Student: Which surface of the target does this minibinder cover?

Tutor: It covers a helix, the loop leading into it and the neighbouring strands of a GYD family protein, where a hydrophobic patch is bordered by charged side chains. The structures and binding effects here are model predictions, so experiments might show otherwise.

Student: The target sequence is: MKYICLMKFRKKPTREMISQNLEWIEKDKKMGVKIDAIYWTLGRYDAVVIFDAPDEKTAMRMGLERAENLSAETMVAIPAEEARRLVE

The starting binder, our first baseline, is: SLSEEELKELQEISDEILALLKKLAKNGPDSGEDEELAKETIALAKKEIEKAPDDILAMAKMEYLPYLTQIKNEKIREIIIKAVVEELKQNQ

Co-folded model of the target and the binder:
Amino acid sequence: MKYICLMKFRKKPTREMISQNLEWIEKDKKMGVKIDAIYWTLGRYDAVVIFDAPDEKTAMRMGLERAENLSAETMVAIPAEEARRLVE
Amino acid sequence: SLSEEELKELQEISDEILALLKKLAKNGPDSGEDEELAKETIALAKKEIEKAPDDILAMAKMEYLPYLTQIKNEKIREIIIKAVVEELKQNQ
């Protein structure tokens, strides 16, 4: 399932925060997470993260693990073609 | 604040790292070149960690994540991550 996360830093990034996030990569992959794209954004949010996860609990866990450093608004998403099939 | 020359050097390093990671991400799990690409990536990442302030480094890491996580050779991905994490801890 595809997820879109609207992300905002709570505080200035540190090298400790960077290294900790890198250490989470293998854990995230074992849980079935794949990062598809990241965009820096202007306005209310700092970044948009597009990722795959097997279920809502896995997607939520990614935000909870990072909650001290990041606020996250995570949305479930499907391709427009797939959404069209739901109403056919 | 970084000079214009220092920013240009960091941009060149970042561009080269990104190119190497994109190639690693495209390769299959058994590509013979991955070990050499990983060595080059690690060497450049160490330079970046040494030269970049924390905010620039955080932005660069975000740019690398999609490609880093898509590397199909698990051992190569782990070697790169471990080396970068160790370097970050040494340079805190």

Every edit I name is in the binder. How would you categorise Leu57Tyr with Leu68Thr: affinity-enhancing, affinity-reducing or affinity-neutral?

Tutor: Strongly affinity-reducing, by prediction. In helix 3, Leu57 rests against the target's Arg15 and Ile18, while Leu68 only grazes its Leu22 and Ile25. The mutant has no reliable docked position. Tyrosine may be too bulky at 57, but the two effects can't be separated. The baseline stays.

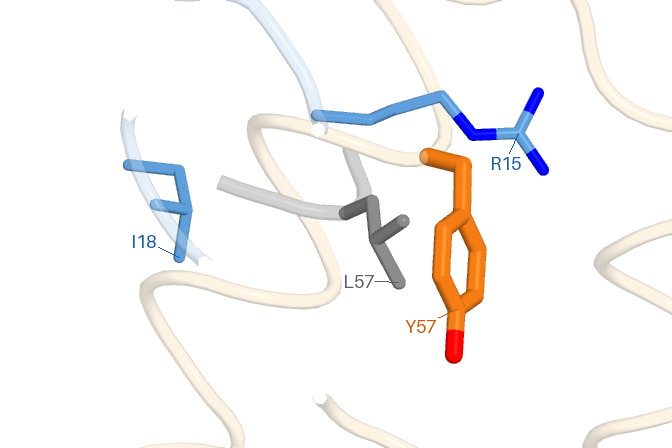
Leu57Tyr beside the target's Arg15 and Ile18, with the old side chain gray, the new one orange and target residues blue. The close-ups each come from a single predicted structure, whose polar contacts are dashed; the text counts only contacts that most of the models share.

Student: Tell me if Ala52Asp compromises binding.

Tutor: Yes, predicted binding is severely compromised, so we drop it. Ala52, in a loop, hydrogen-bonds through its backbone to the target's Arg15, and the mutant finds no convincing placement. Aspartate might seem a natural partner for arginine, but it may disturb the loop that presents this backbone.

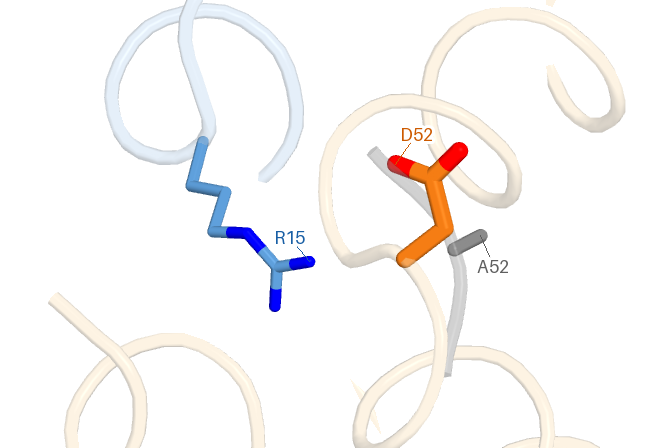
Ala52Asp near the target's Arg15, with the mutant laid onto the earlier design's pose.

Student: Could Leu68His with Glu74Arg cost the binder some of its grip?

Tutor: Yes, the modelled grip loosens drastically. Leu68 has only its glancing contacts, and Glu74, in helix 4, lies near the like-charged Glu26 of the target. Arginine could ease that repulsion, yet no dependable complex emerges. The old contacts don't explain why, and neither edit is kept.

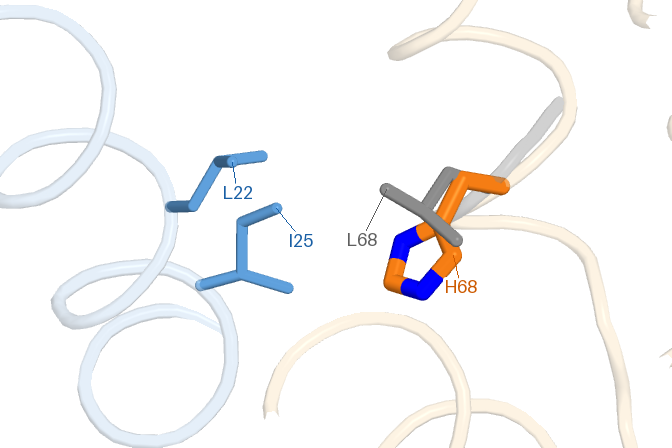
Leu68His near the target's Leu22 and Ile25, overlaid on the earlier design's pose.

Student: Estimate whether Gln70Asn improves, impairs or maintains binding.

Tutor: It likely improves it, going by the prediction. Gln70, in helix 3, hydrogen-bonds to the backbone of the target's Ile35. The shorter asparagine keeps an amide but merely brushes the target's Lys29 and Ile35, so the contacts don't account for the gain. This mutant becomes the baseline.

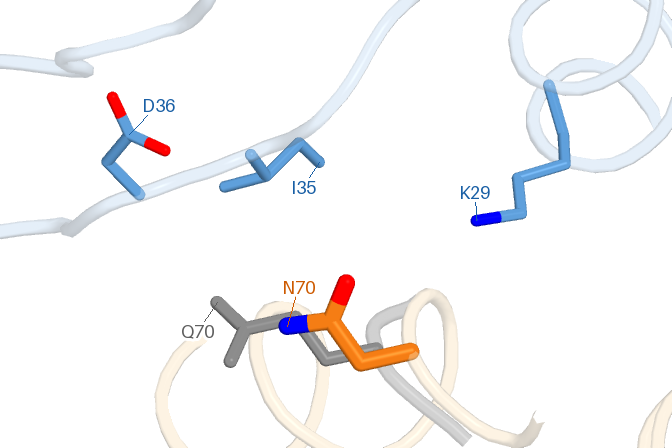
Gln70Asn with the target's Lys29, Ile35 and Asp36.

Student: Does Lys26Ala with Gln90Ala tend to improve or spoil binding?

Tutor: It seems to do neither in the model. These positions, in the binder's helices 1 and 4, make no lasting target contact before or after. The binder's Arg77 stops packing against the target's Glu26, at no evident cost. The baseline is unchanged.

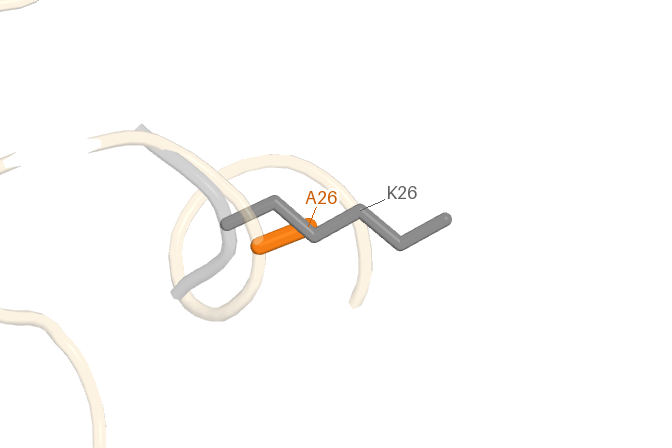
The binder's Lys26Ala, with no target residue close enough to draw.

Student: Is complex formation favoured or disfavoured by Leu65Gln with Asn70Val?

Tutor: Heavily disfavoured, the prediction says. Leu65, in helix 3, lies against the target's Ile25 and Ile38, while Asn70 skims its Lys29 and Ile35. The mutant can't be placed with any certainty. Burying a polar amide between isoleucines is plausibly costly, though valine at 70 may contribute. We discard both.

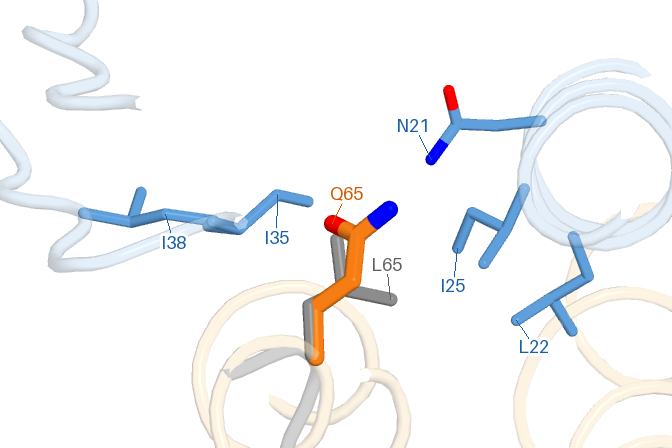
Leu65Gln among the target's Asn21, Leu22, Ile25, Ile35 and Ile38, overlaid on the earlier design's pose.

Student: Which affinity category does Glu40Gln fall into?

Tutor: Affinity-neutral, as computed. The binder's position 40, in helix 2, has no persistent contact with the target as either residue, which probably explains why removing its charge matters little. We keep glutamate.

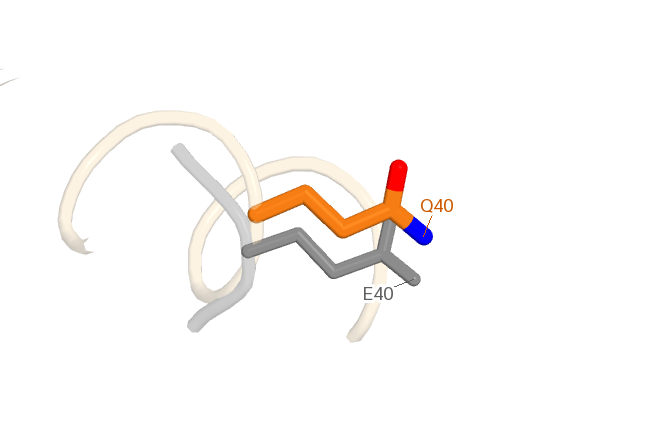
Glu40Gln, with no target residue near enough to show.

Student: Does Thr69Ser compromise binding?

Tutor: No, predicted binding is intact. Thr69, in helix 3, packs against the target's Ile25 and makes a backbone hydrogen bond to its Lys29. Serine, a methyl group smaller, keeps the bond but loses the packing. The binder's Leu68 now leans on Ile25, perhaps compensating, while its Ile81 leaves the target's Glu26. The baseline stands.

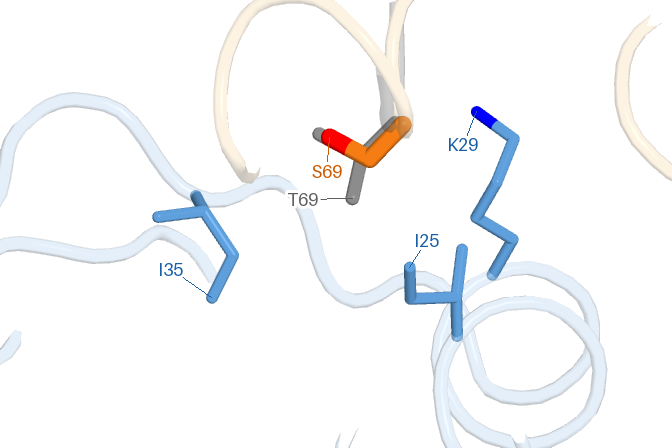
Thr69Ser beside the target's Ile25, Lys29 and Ile35.

Student: Might Glu78Arg with Leu88Lys cost some grip on the target?

Tutor: Yes, the expected grip loosens a great deal. Both sit in helix 4, Glu78 against the target's like-charged Glu26, and Leu88 against its Arg15, Ile18 and Ser19. No trustworthy binding arrangement remains. I suspect Lys88, which brings a positive charge to an isoleucine and an arginine, but this mutant doesn't isolate it. Neither edit stays.

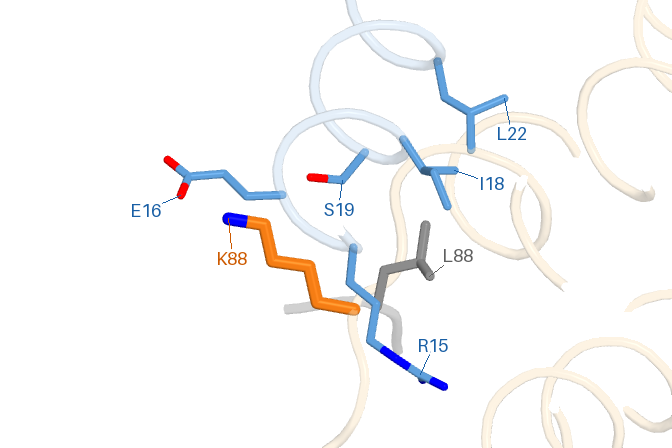
Leu88Lys near the target's Arg15, Glu16, Ile18, Ser19 and Leu22, overlaid on the earlier design's pose.

Student: What is your estimate for Glu74Asn: improved, impaired or maintained binding?

Tutor: Likely maintained, according to the model. In this baseline Glu74 just reaches the target's Lys30, and asparagine makes no stable contact. Such a marginal touch apparently contributes little. We stay with the baseline.

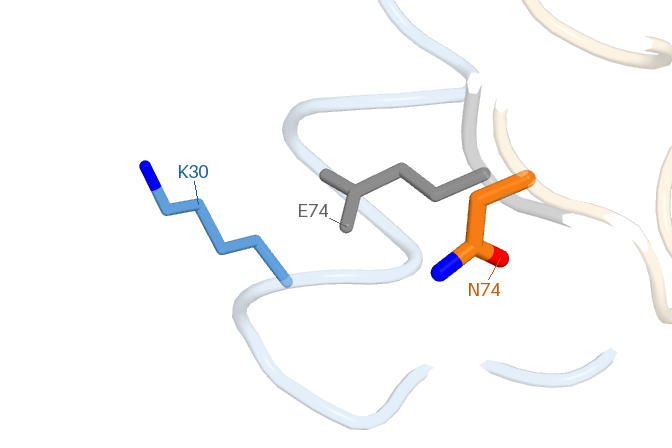
Glu74Asn near the target's Lys30.

Student: Would Asp55Phe with Glu78Lys tend to improve or spoil binding?

Tutor: The pair tends to improve predicted binding. Asp55, in helix 3, has no regular partner, whereas phenylalanine packs against the target's Pro13. Lys78 still touches the target's Glu26, without glutamate's like charge. The binder's Leu68 gains packing with the target's Ile25, while Arg77 and Ile81 lose theirs with Glu26. Added nonpolar contact or reduced repulsion could be responsible, and both edits enter the baseline.

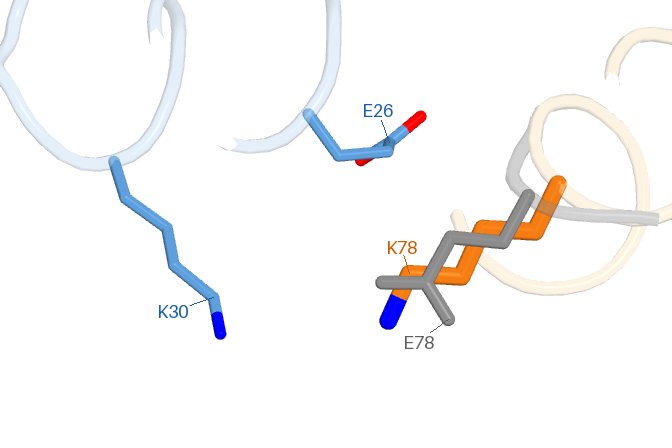
Glu78Lys with the target's Glu26 and Lys30.

Student: Does Phe55Tyr with Arg77Lys favour or disfavour the complex?

Tutor: It sharply disfavours it in the prediction. Phe55 touches the target's Pro13. Arg77, in helix 4, forms a salt bridge with the target's Glu26 and lies along its Lys29, despite their shared charge. Both edits look conservative, yet the mutant has no credible docking. Lysine may lack arginine's reach and bonding geometry, or tyrosine's hydroxyl may fit poorly. We carry neither forward.

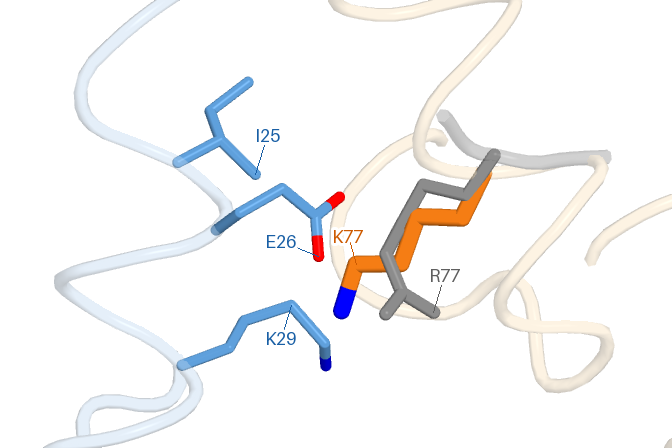
Arg77Lys near the target's Ile25, Glu26 and Lys29, overlaid on the earlier design's pose.

Student: Categorise Lys61Phe with Thr69Ser by its effect on affinity.

Tutor: Affinity-enhancing, as modelled. Lys61, in helix 3, contacts the target's Ile18, and phenylalanine covers both Ile18 and Leu22. Ser69 again keeps the backbone bond to the target's Lys29 while giving up Ile25, and the binder's Pro66 gains contact with the target's Ile35. Thr69Ser alone is neutral on an earlier baseline, which points to the ring suiting this greasy patch. Both edits join the baseline.

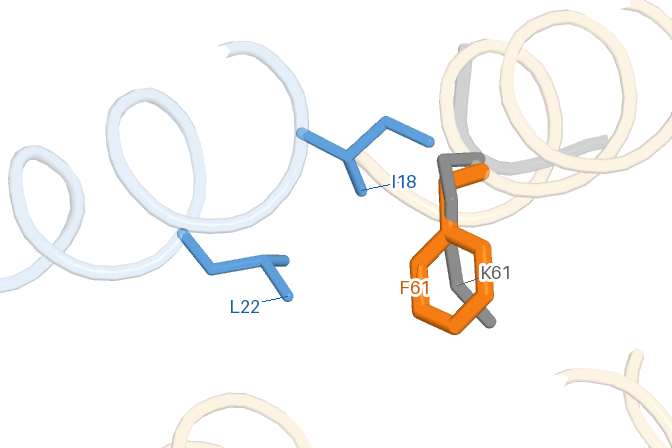
Lys61Phe against the target's Ile18 and Leu22.

Student: Tell me whether Met59Phe with Leu88Met compromises binding.

Tutor: No, computed binding holds about level. Phe59, in helix 3, meets the target's Trp40 as methionine does. Met88 retains leucine's contacts with the target's Ile18 and Ser19, but not Arg15. The binder's Asp54 gains packing with the target's Thr14 and a bond to its Arg15 backbone, while Phe55 loses the target's Pro13 and Leu57 its Ile18. These hydrophobic swaps appear tolerated, but the baseline stays.

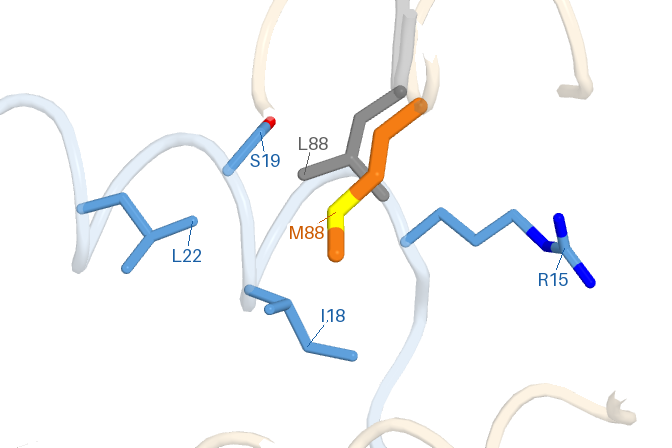
Leu88Met with the target's Arg15, Ile18, Ser19 and Leu22.

Student: Could Glu5Ala cost the binder any grip?

Tutor: No, the predicted grip stays as before. Position 5, in helix 1, has no sustained target contact with either side chain, so there is presumably little to lose. The edit isn't adopted.

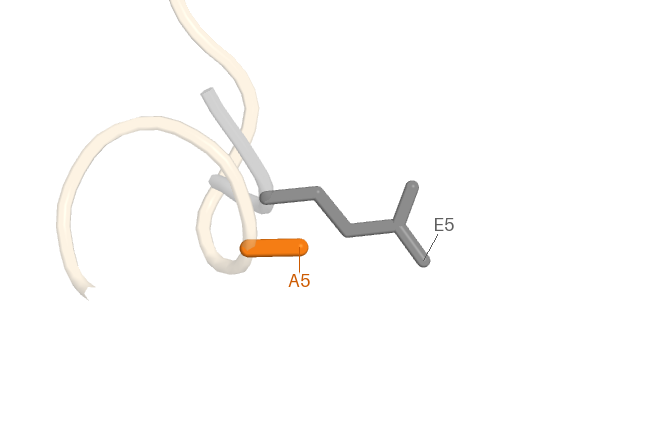
Glu5Ala, with no target residue within drawing range.

Student: Estimate whether Ala58Arg with Leu68Gly improves, impairs or maintains binding.

Tutor: It likely improves predicted binding. Ala58, in helix 3, touches the target's Pro13 and Ile18. Arginine keeps Pro13, trades Ile18 for Phe9 and hydrogen-bonds to the target's Lys11 backbone. Gly68 gives up leucine's contact with the target's Ile25. The binder's Asp54 replaces Phe55 against Pro13, and Ile81 regains the target's Glu26. Arginine's long reach is an appealing explanation, but glycine could contribute. Both edits are kept.

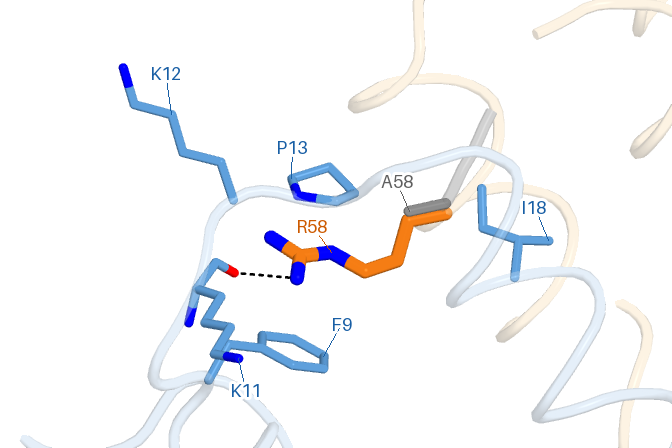
Ala58Arg with the target's Phe9, Lys11, Lys12, Pro13 and Ile18.

Student: Which design is best overall?

Tutor: That mutant, carrying Asp55Phe, Ala58Arg, Lys61Phe, Leu68Gly, Thr69Ser, Gln70Asn and Glu78Lys. It is predicted to bind far better than the start, with a confidently modelled interface. Its sequence is: SLSEEELKELQEISDEILALLKKLAKNGPDSGEDEELAKETIALAKKEIEKAPDFILRMAFMEYLPYGSNIKNEKIRKIIIKAVVEELKQNQ

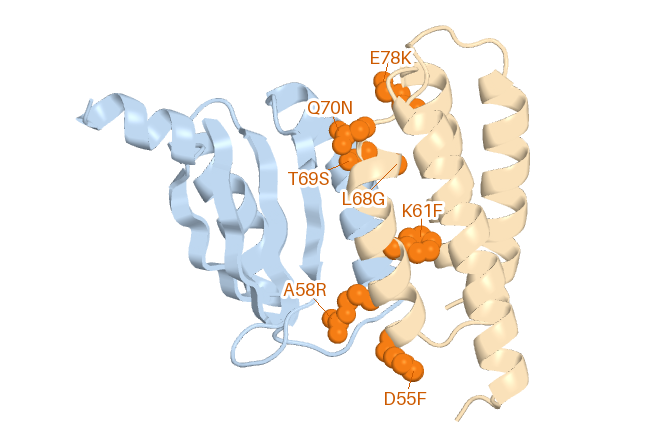
The whole final complex, with the target pale blue, the binder pale orange and side chains that differ from the start as orange spheres.

Student: So what does this target want from a binder?

Tutor: The predictions favour a hydrophobic core supplied by helices 3 and 4. The binder's Phe61, Leu65, Ile81, Val84, Val85 and Leu88 cover the target's Ile18, Leu22 and Ile25, while Met59, Met62 and Pro66 meet strand residues including Ile38 and Trp40. Several of these are never varied, so their importance is inferred from contacts.

Around the core, they favour well-placed polar groups. The binder's Asp54 and its backbone at 49 and 52 hold the target's Arg15. Arg58 and Asn70 bond to the target's backbone at Lys11 and Ile35, the latter bond appearing in the final model. Arg77, Lys78 and Lys89 bring positive charge to the target's Glu26 and Glu23. Position 68 can do without a side chain, and the edits away from the interface change little.

They argue most directly against aspartate at 52. On evidence from paired edits only, they also discourage polar or charged residues at 65 and 88, tyrosine at 55 or 57, threonine or histidine at 68, valine at 70 and lysine in place of Arg77.